# Mutational Analysis of a Minibinder Against a Bernardetia Sorting-Domain Protein

The target is the secretion system C-terminal sorting domain-containing protein from *Bernardetia*.

Target sequence: MNISKLIFALIFTLGFTFNSFATNVNTIKDVNEFTTTFSTKINNQATANIQNNQGTVIVTLTNEQGNILQERTITSENIKYTISLESLPKGTYFLQVRGEEKSSYETYYVN

Starting minibinder sequence: DDEDEEDELEEELFAMLERAAMPMAREAAKFAKENGIDKSFSLTVPKTDSPEDARRQLEEMMEELERYMEEVKRSAAQ

Backbone model:
């Protein structure tokens, strides 16, 4: 069944407007082409390995309710940012690395 | 200020794609729990410079969710 298409349709009807904003864009921008590699959960730790960062990225840990539990601004070119999940309640957590030109997400399950 | 208007469009499209990413990640987590699978879902949202590219990117994100769900089902079936 097309559950993904139903989610897509709901998002479009509730929050997206794609009409009326057709523009010709020829801008070439300097892009912060950082890379993010997420670890699997080992020893109840979540790791975002950020490399080749030429700007500012924000690392955020969020719970299922959308509450931000931890937020860190990273300006280092290379960093391995590790967050302990050990004391967190059972549930699903989201680790996000957001830059100017892209955002990456990884899910982590506690117990 | 043509550059300002283009930046606003790109930021708006980026925000729309990011707003879609969390419900998808939440659905992935729910599906994994229902099937007893401990497999992370990964998603990357790039900034796009046109509504058509944003729509294509959203479709690719939904295809990634579908691939993840198939893998979870396969793992659960053993």
């Amino acid at each position: 069944m097309n559950i993904s298409k139903l989610i897509f349709a709901l998002i479009f009807t509730l929050g997206f407007t794609f009409n009326s904003f057709a523009t010709n864009v020829n801008t070439i921008k300097d892009v912060n082409e950082f890379t993010t590699t997420f670890s699997t959960k080992i020893n109840n730790q979540a790791t975002a390995n950020i490399q080749n960062n030429q700007g500012t990225v924000i690392v955020t840990l969020t719970n299922e309710q959308g509450n931000i539990l931890q937020e860190r601004t990273i300006t280092s070119e290379n960093i391995k940012y590790t967050i302990s999940l050990e004391s967190l309640p059972k549930g699903t957590y989201f680790l996000q690395v957001r830059g100017e030109e892209k955002s990456s997400y990884e899910t982590y399950y506690v117990n | 200020d043509d550059e300002d208007e283009e930046d606003e469009l790109e930021e708006e499209l980026f925000a729309m794609l990011e707003r879609a990413a969390m419900p998808m990640a939440r659905e992935a987590a729910k599906f994994a729990k229902e099937n007893g699978i401990d497999k992370s879902f990964s998603l990357t949202v790039p900034k796009t410079d046109s509504p058509e590219d944003a729509r294509r990117q959203l479709e690719e994100m939904m295809e990634e969710l579908e691939r993840y769900m198939e893998e979870v089902k396969r793992s659960a079936a053993q």

All structures and binding changes described here are predictions of a computational model, not observations.

## 1. F14L/D38E/S40Q

Predicted binding is unchanged, so the starting design remains the best design so far. In helix 1, the binder's Phe14 packs on target Arg98, Lys102 and Ser103, while Leu14 keeps no steady contact. In the loop before the strand, Glu38 gains an H-bond to target Asn111. Gln40 keeps Ser40's H-bond to the backbone of Thr107 and adds others at Ser39, Lys41 and Glu106. These gains may offset the lost Phe14 packing and the salt bridge that the binder's Glu18 loses with Arg98.

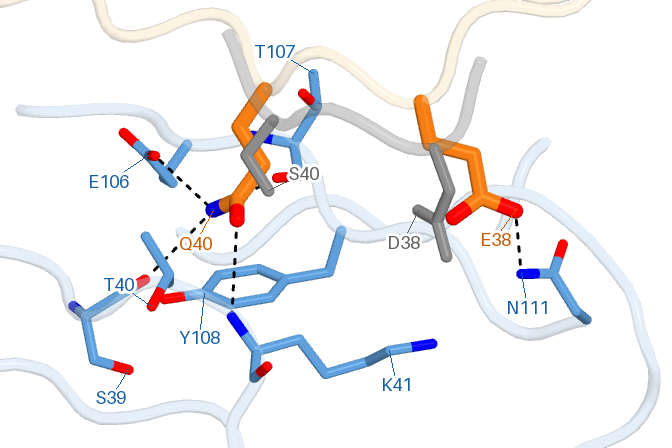
Close-up of S40Q and D38E, with the old side chains in gray, the new ones in orange and target residues Ser39, Thr40, Lys41, Glu106, Thr107, Tyr108 and Asn111 in blue. Here and below, any dashes link polar atoms that lie close in one sampled model; the text follows the consensus of the predictions, so the two can differ.

## 2. M24L/P46K

This mutant is predicted to stabilize the complex and becomes the best design so far. Residue 24, in helix 1, has no steady target contact as either Met or Leu. At the end of the binder's strand, Pro46 only grazes target Glu101 and Lys102, whereas Lys46 packs on Lys102. The longer side chain probably offers more contact surface, although the two mutations are not separated.

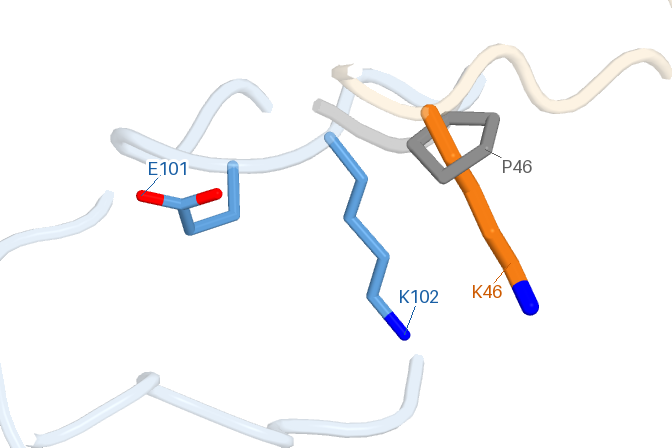
Close-up of P46K beside target residues Glu101 and Lys102.

## 3. E18K/T44D/L58Y

The mutations are predicted to be highly damaging together, and the mutant is not carried forward. In helix 1, the binder's Glu18 forms a salt bridge with target Arg98 and an H-bond to Ser103; Lys18 merely grazes Ser103 and Tyr105. Asp44, in the strand, retains Thr44's H-bond to Ser104, and Tyr58, in helix 2, gains packing on Phe8 and Ile11. The likeliest reason for the loss is charge: Lys18 places a positive group near positive Arg98.

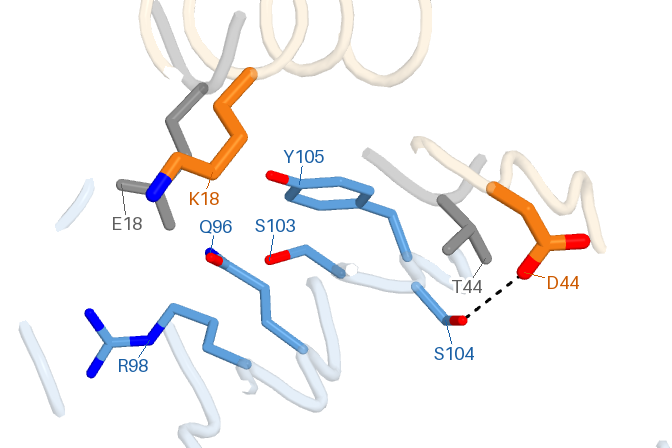
Close-up of E18K and T44D, with target residues Gln96, Arg98, Ser103, Ser104 and Tyr105.

## 4. D7W/R26W/V45H

Predicted binding is greatly reduced, and the best design so far stands. Near the start of helix 1, Trp7 loses Asp7's slight contact with target Lys29. Further along, Trp26 packs on Glu64 instead of Phe94. His45, in the strand, keeps Val45's backbone pairing with Ser103 and adds packing and an H-bond to Tyr105. These local gains do not explain the result, but the binder's Glu18 does lose its packing on Arg98 and Ser103.

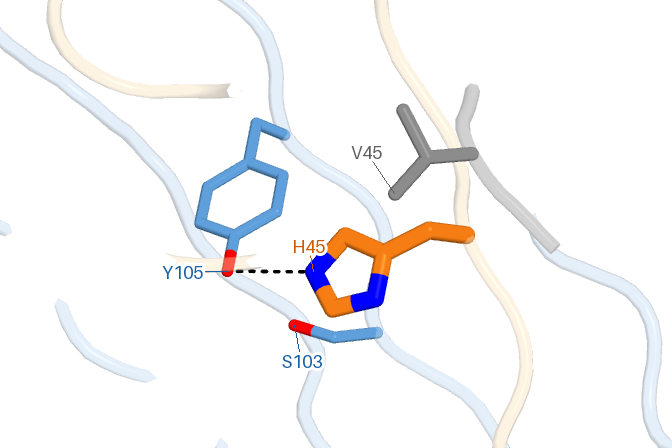
Close-up of V45H, with target residues Ser103 and Tyr105.

## 5. K33R/S40G/L58I

This mutant is predicted to be advantageous and becomes the best design so far. Late in helix 1, Lys33 has no steady contact, but Arg33 forms a salt bridge with target Glu64 and an H-bond to Thr92. In the loop, Gly40 gives up Ser40's packing on Glu106 and its H-bond to the backbone of Thr107. Ile58, in helix 2, loses Leu58's faint contact with Ile11. The new charge pairing at Arg33 plausibly outweighs these losses.

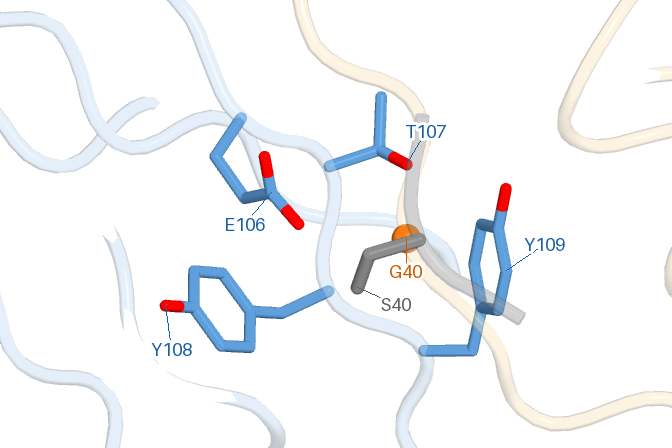
Close-up of S40G, with target residues Glu106, Thr107, Tyr108 and Tyr109.

## 6. E18D/A29L/D49E

The mutant is predicted to destabilize the complex strongly and is set aside. Asp18 keeps the salt bridge with target Arg98 but exchanges Glu18's H-bonds to Gln96 and Ser103 for one to Tyr105. Also in helix 1, Leu29 still packs on Thr92 but trades Tyr109 for Thr107. Glu49, in a loop, makes only faint contacts, as Asp49 does. A shorter side chain at 18 and a bulkier one at 29 may together disturb the fit of helix 1.

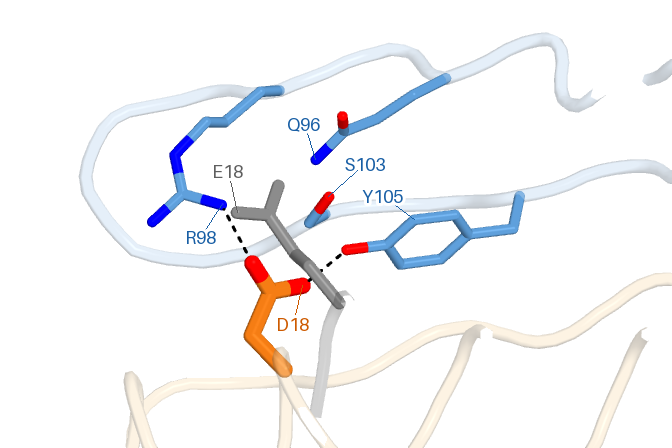
Close-up of E18D, with target residues Gln96, Arg98, Ser103 and Tyr105.

## 7. E5D/A15R/F41L

Predicted binding is greatly reduced, and the mutant is not retained. Residues 5 and 15, both in helix 1, have no steady target contact before or after mutation. In the strand, Leu41 preserves Phe41's backbone H-bonds with target Thr107. The contacts at the mutated positions therefore do not explain the loss. Elsewhere, the binder's Ala29 and Ala32 stop packing on Tyr109, and Tyr68 loses its H-bond to the same residue.

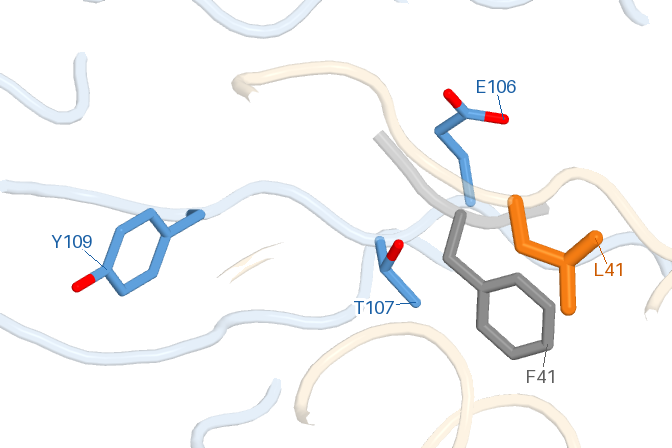
Close-up of F41L, with target residues Glu106, Thr107 and Tyr109.

## 8. D38Y/S42Y/V45L

The combination is predicted to be severely damaging, and the best design so far is unchanged. Before mutation, the binder's Asp38 forms a salt bridge with target Lys41, Ser42 an H-bond to Glu106, and Val45 a backbone pairing with Ser103. For the mutant, the model cannot place the binder reliably, so no new contacts can be interpreted. Three larger side chains in and beside the strand may be too much for this edge to accommodate.

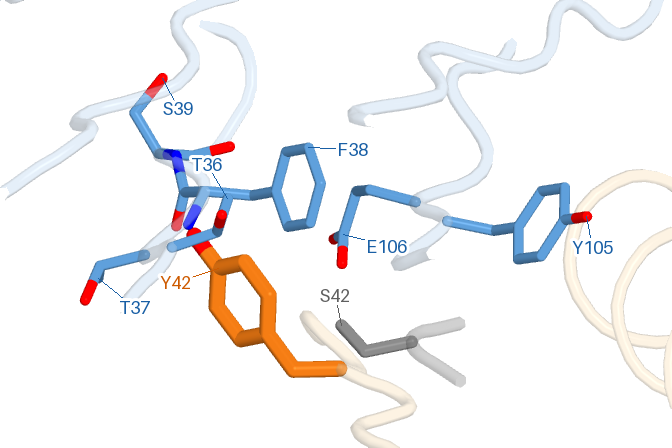
Close-up of S42Y, with the mutant laid onto the earlier design's pose and target residues Thr36, Thr37, Phe38, Ser39, Tyr105 and Glu106 shown.

## 9. A28G/R33E/F41N

Predicted binding is reduced, so these mutations are dropped. The binder settles in a different pose. In helix 1, Gly28 loses a faint contact with target Tyr109, and Glu33 abandons Glu64 and Thr92 for a salt bridge with Lys41. In the strand, Asn41 replaces Phe41's backbone H-bonds with Thr107 by one to Glu106. Like charges offer a plausible reason for the move at 33, since Glu33 cannot pair with Glu64 as Arg33 does.

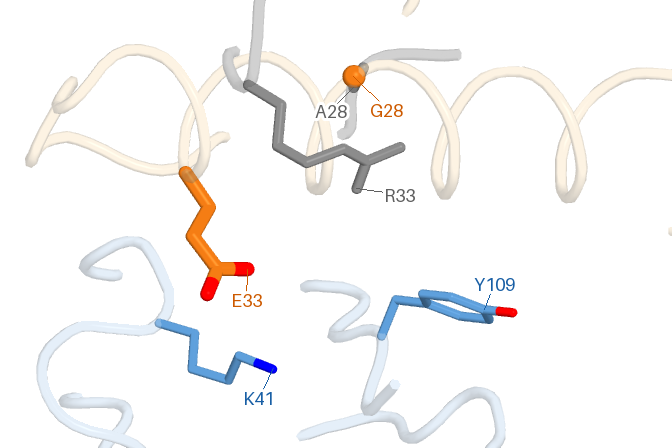
Close-up of R33E and A28G, with the old binder laid onto the new pose and target residues Lys41 and Tyr109 shown.

## 10. F14Y/R33N/Y68R

The mutant is predicted to be far less stable in complex and is not carried forward. Tyr14 packs on target Glu100, Glu101 and Lys102 and gains several H-bonds, including one to Ser103. Asn33 packs on Tyr109 but loses Arg33's contacts with Glu64 and Thr92. In helix 2, Arg68 loses Tyr68's H-bond to Tyr109. The added contacts at 14 do not rescue the mutant, perhaps because uncharged Asn33 cannot replace the salt bridge.

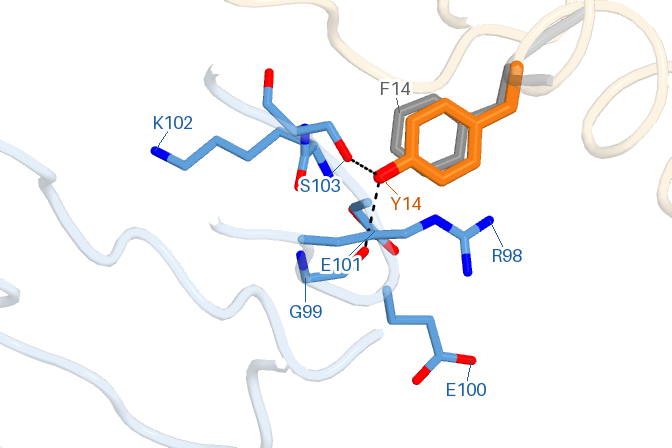
Close-up of F14Y, with the old binder laid onto the new pose and target residues Arg98, Gly99, Glu100, Glu101, Lys102 and Ser103 shown.

## 11. E18H/K39D/T44K

Predicted binding falls sharply, leaving the best design so far in place. His18 preserves Glu18's H-bonds to target Gln96 and Ser103 and adds packing on Tyr105, but loses the salt bridge with Arg98. In the loop, residue 39 only grazes Tyr109 as either Lys or Asp. Lys44, in the strand, loses Thr44's H-bond to Ser104. The missing negative charge at 18 is one likely contributor.

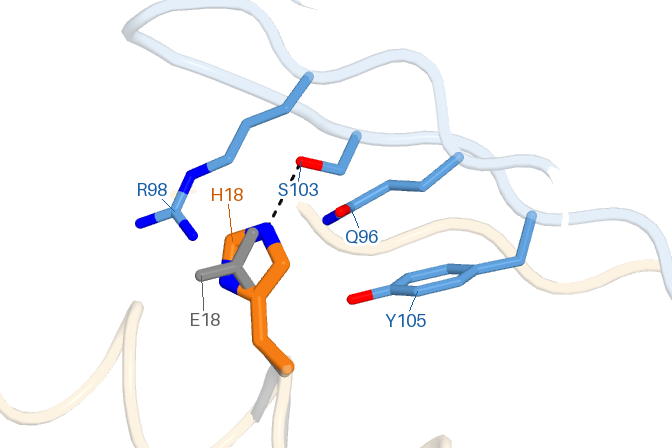
Close-up of E18H, with the old binder laid onto the new pose and target residues Gln96, Arg98, Ser103 and Tyr105 shown.

## 12. P23A/M62Q/M69K

These mutations are predicted to improve binding together, and the mutant becomes the best design so far. In helix 1, Pro23 has no steady contact, while Ala23 packs on target Ile3 and Ile7. In helix 2, Gln62 only grazes Ile7, and Lys69 makes no steady contact. Small, nonpolar Ala23 plausibly suits the isoleucines, though its contribution is not isolated.

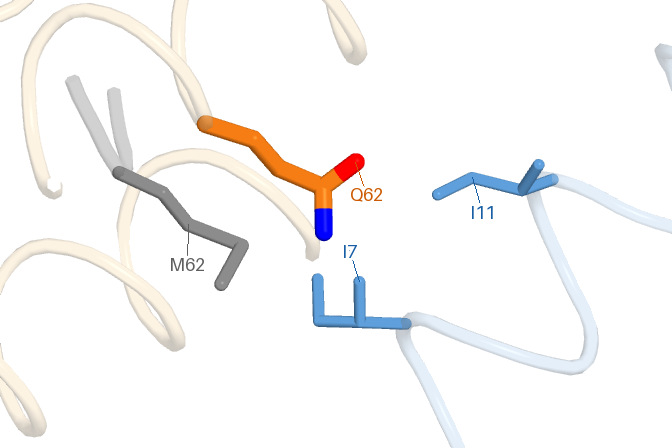
Close-up of M62Q, with target residues Ile7 and Ile11.

## 13. F14W/M22R

The pair is predicted to be strongly damaging and is rejected. Trp14 keeps Phe14's packing on target Lys102 and Ser103 but loses Glu101. Also in helix 1, Met22 packs on Phe94 and Tyr105, whereas Arg22 only skims them. A charged side chain is probably a poor replacement for nonpolar Met beside these aromatic residues. The binder's Glu18 also loses its packing on Arg98 and Ser103.

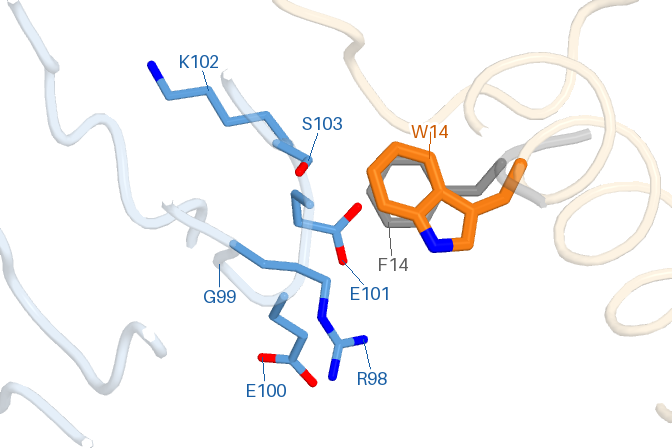
Close-up of F14W, with target residues Arg98, Gly99, Glu100, Glu101, Lys102 and Ser103.

## 14. E10A/E18W/D49S

This mutant is predicted to stabilize the complex and becomes the best design so far. Ala10, in helix 1, has no steady contact, as before, and Ser49, in a loop, loses a faint one with target Phe21. Trp18 gives up Glu18's salt bridge with Arg98 but packs on Gln96, Arg98, Ser103, Ser104 and Tyr105. Its large aromatic surface probably more than compensates for the lost charge.

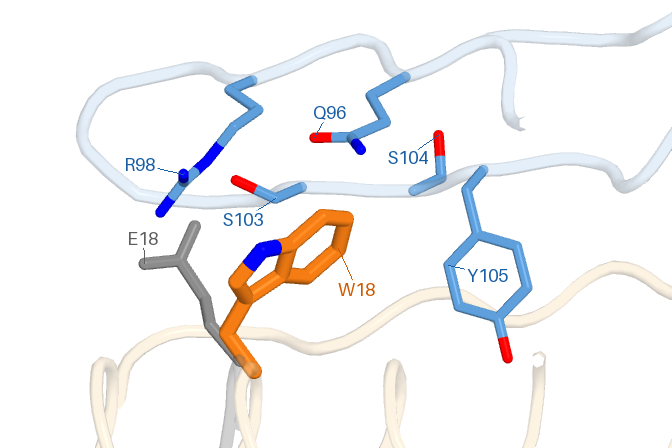
Close-up of E18W, with target residues Gln96, Arg98, Ser103, Ser104 and Tyr105.

## 15. E27M/A29G/K47R

Predicted binding is greatly reduced, and the mutant is discarded. In helix 1, Met27 gains packing on target Ile3, while Gly29 only grazes Thr92 and Tyr109, on which Ala29 packs. In the loop after the strand, Arg47 keeps the backbone pairing with Glu101 but loses Lys47's salt bridge with it and H-bond to the backbone of Glu100. Glycine's lack of a side chain likely contributes by weakening the packing at 29.

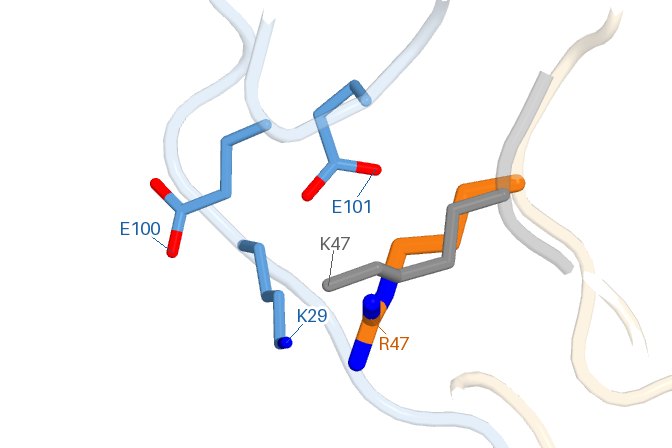
Close-up of K47R, with target residues Lys29, Glu100 and Glu101.

## 16. A21S/A23V/K47L

The mutant is predicted to bind less well and is not adopted. In helix 1, Ser21 retains Ala21's backbone H-bond to target Tyr105, and Val23 packs on Ile3 and Ile7. Leu47 keeps the backbone pairing with Glu101 but loses Lys47's salt bridge and its H-bond to the backbone of Glu100. Nonpolar Leu47 cannot answer Glu101's negative charge, which may help explain the loss.

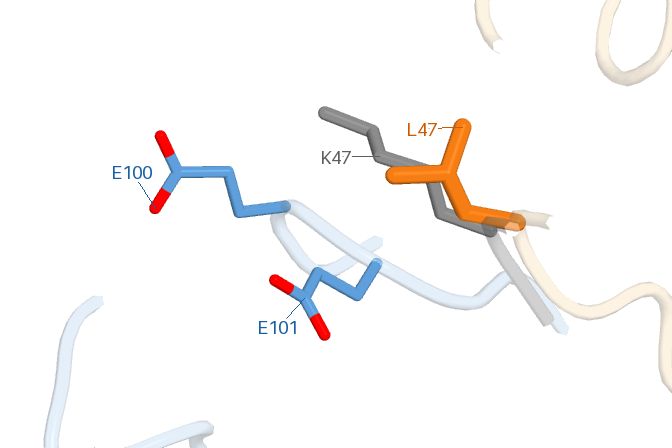
Close-up of K47L, with target residues Glu100 and Glu101.

## 17. L24V/A32V/G40Q

Predicted binding is reduced, so the best design so far is retained. In helix 1, Val24 packs on target Ile3, and Val32 still packs on Tyr109, as Ala32 does. In the loop, Gln40 gains H-bonds to Glu106 and to the backbone of Ser39 and Lys41. Yet the binder's Ala29 loses its packing on Tyr109, and Arg33 its H-bond to Thr92. The added contacts at 40 evidently do not ensure a better predicted complex.

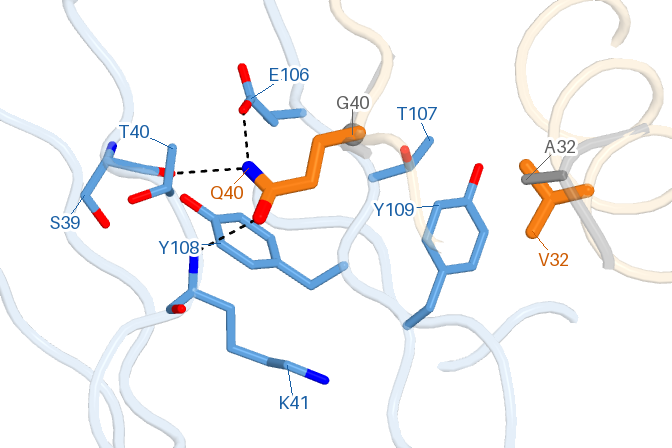
Close-up of G40Q and A32V, with target residues Ser39, Thr40, Lys41, Glu106, Thr107, Tyr108 and Tyr109.

## The final design

The best design overall is the E10A/E18W/D49S mutant, which also carries M24L/P46K, K33R/S40G/L58I and P23A/M62Q/M69K. Its predicted binding is far better than that of the starting design.

Final minibinder sequence: DDEDEEDELAEELFAMLWRAAMALAREAAKFARENGIDKGFSLTVKKTSSPEDARRQIEEMQEELERYKEEVKRSAAQ

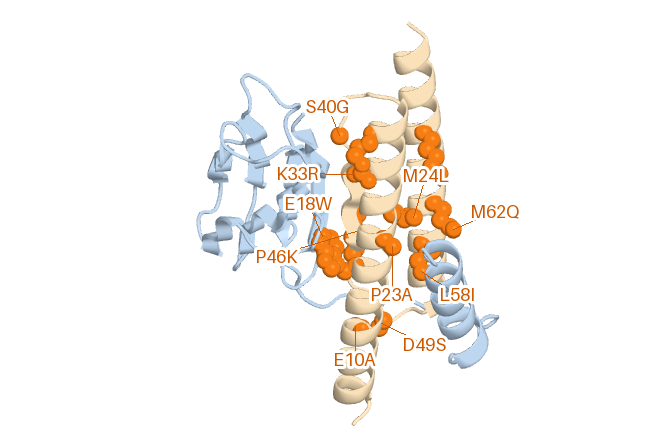
The whole final complex, with the target in pale blue, the binder in pale orange and the side chains that differ from the start as orange spheres.

## What this target wants from a binder

The predictions favor a helix with a broad aromatic residue at 18, facing target Arg98, Ser103 and Tyr105. Trp18 belongs to an improved mutant, whereas Lys, Asp and His appear only in damaging combinations. Nearby, nonpolar Met22 suits Phe94 and Tyr105, and small Ala29 suits Thr92 and Tyr109. Phe14 is a sound choice, but its importance is uncertain: Leu is tolerated in the starting design, while Tyr and Trp occur in damaging mutants.

Charge should match its surroundings. Arg33 pairs with Glu64, and Lys47 with Glu101; replacements at either position accompany weaker predicted binding. The binder's strand pairs with target Ser103, Tyr105 and Thr107, and the predictions favor keeping Phe41 and Val45 there. Gly40 is adequate in the adjoining loop, where more contacts bring no clear benefit.

The patterns to avoid are positive charge at 18, negative charge at 33, and bulky substitutions along the strand. Because most mutations are tested in combination, these remain predicted preferences rather than separate proofs for each residue.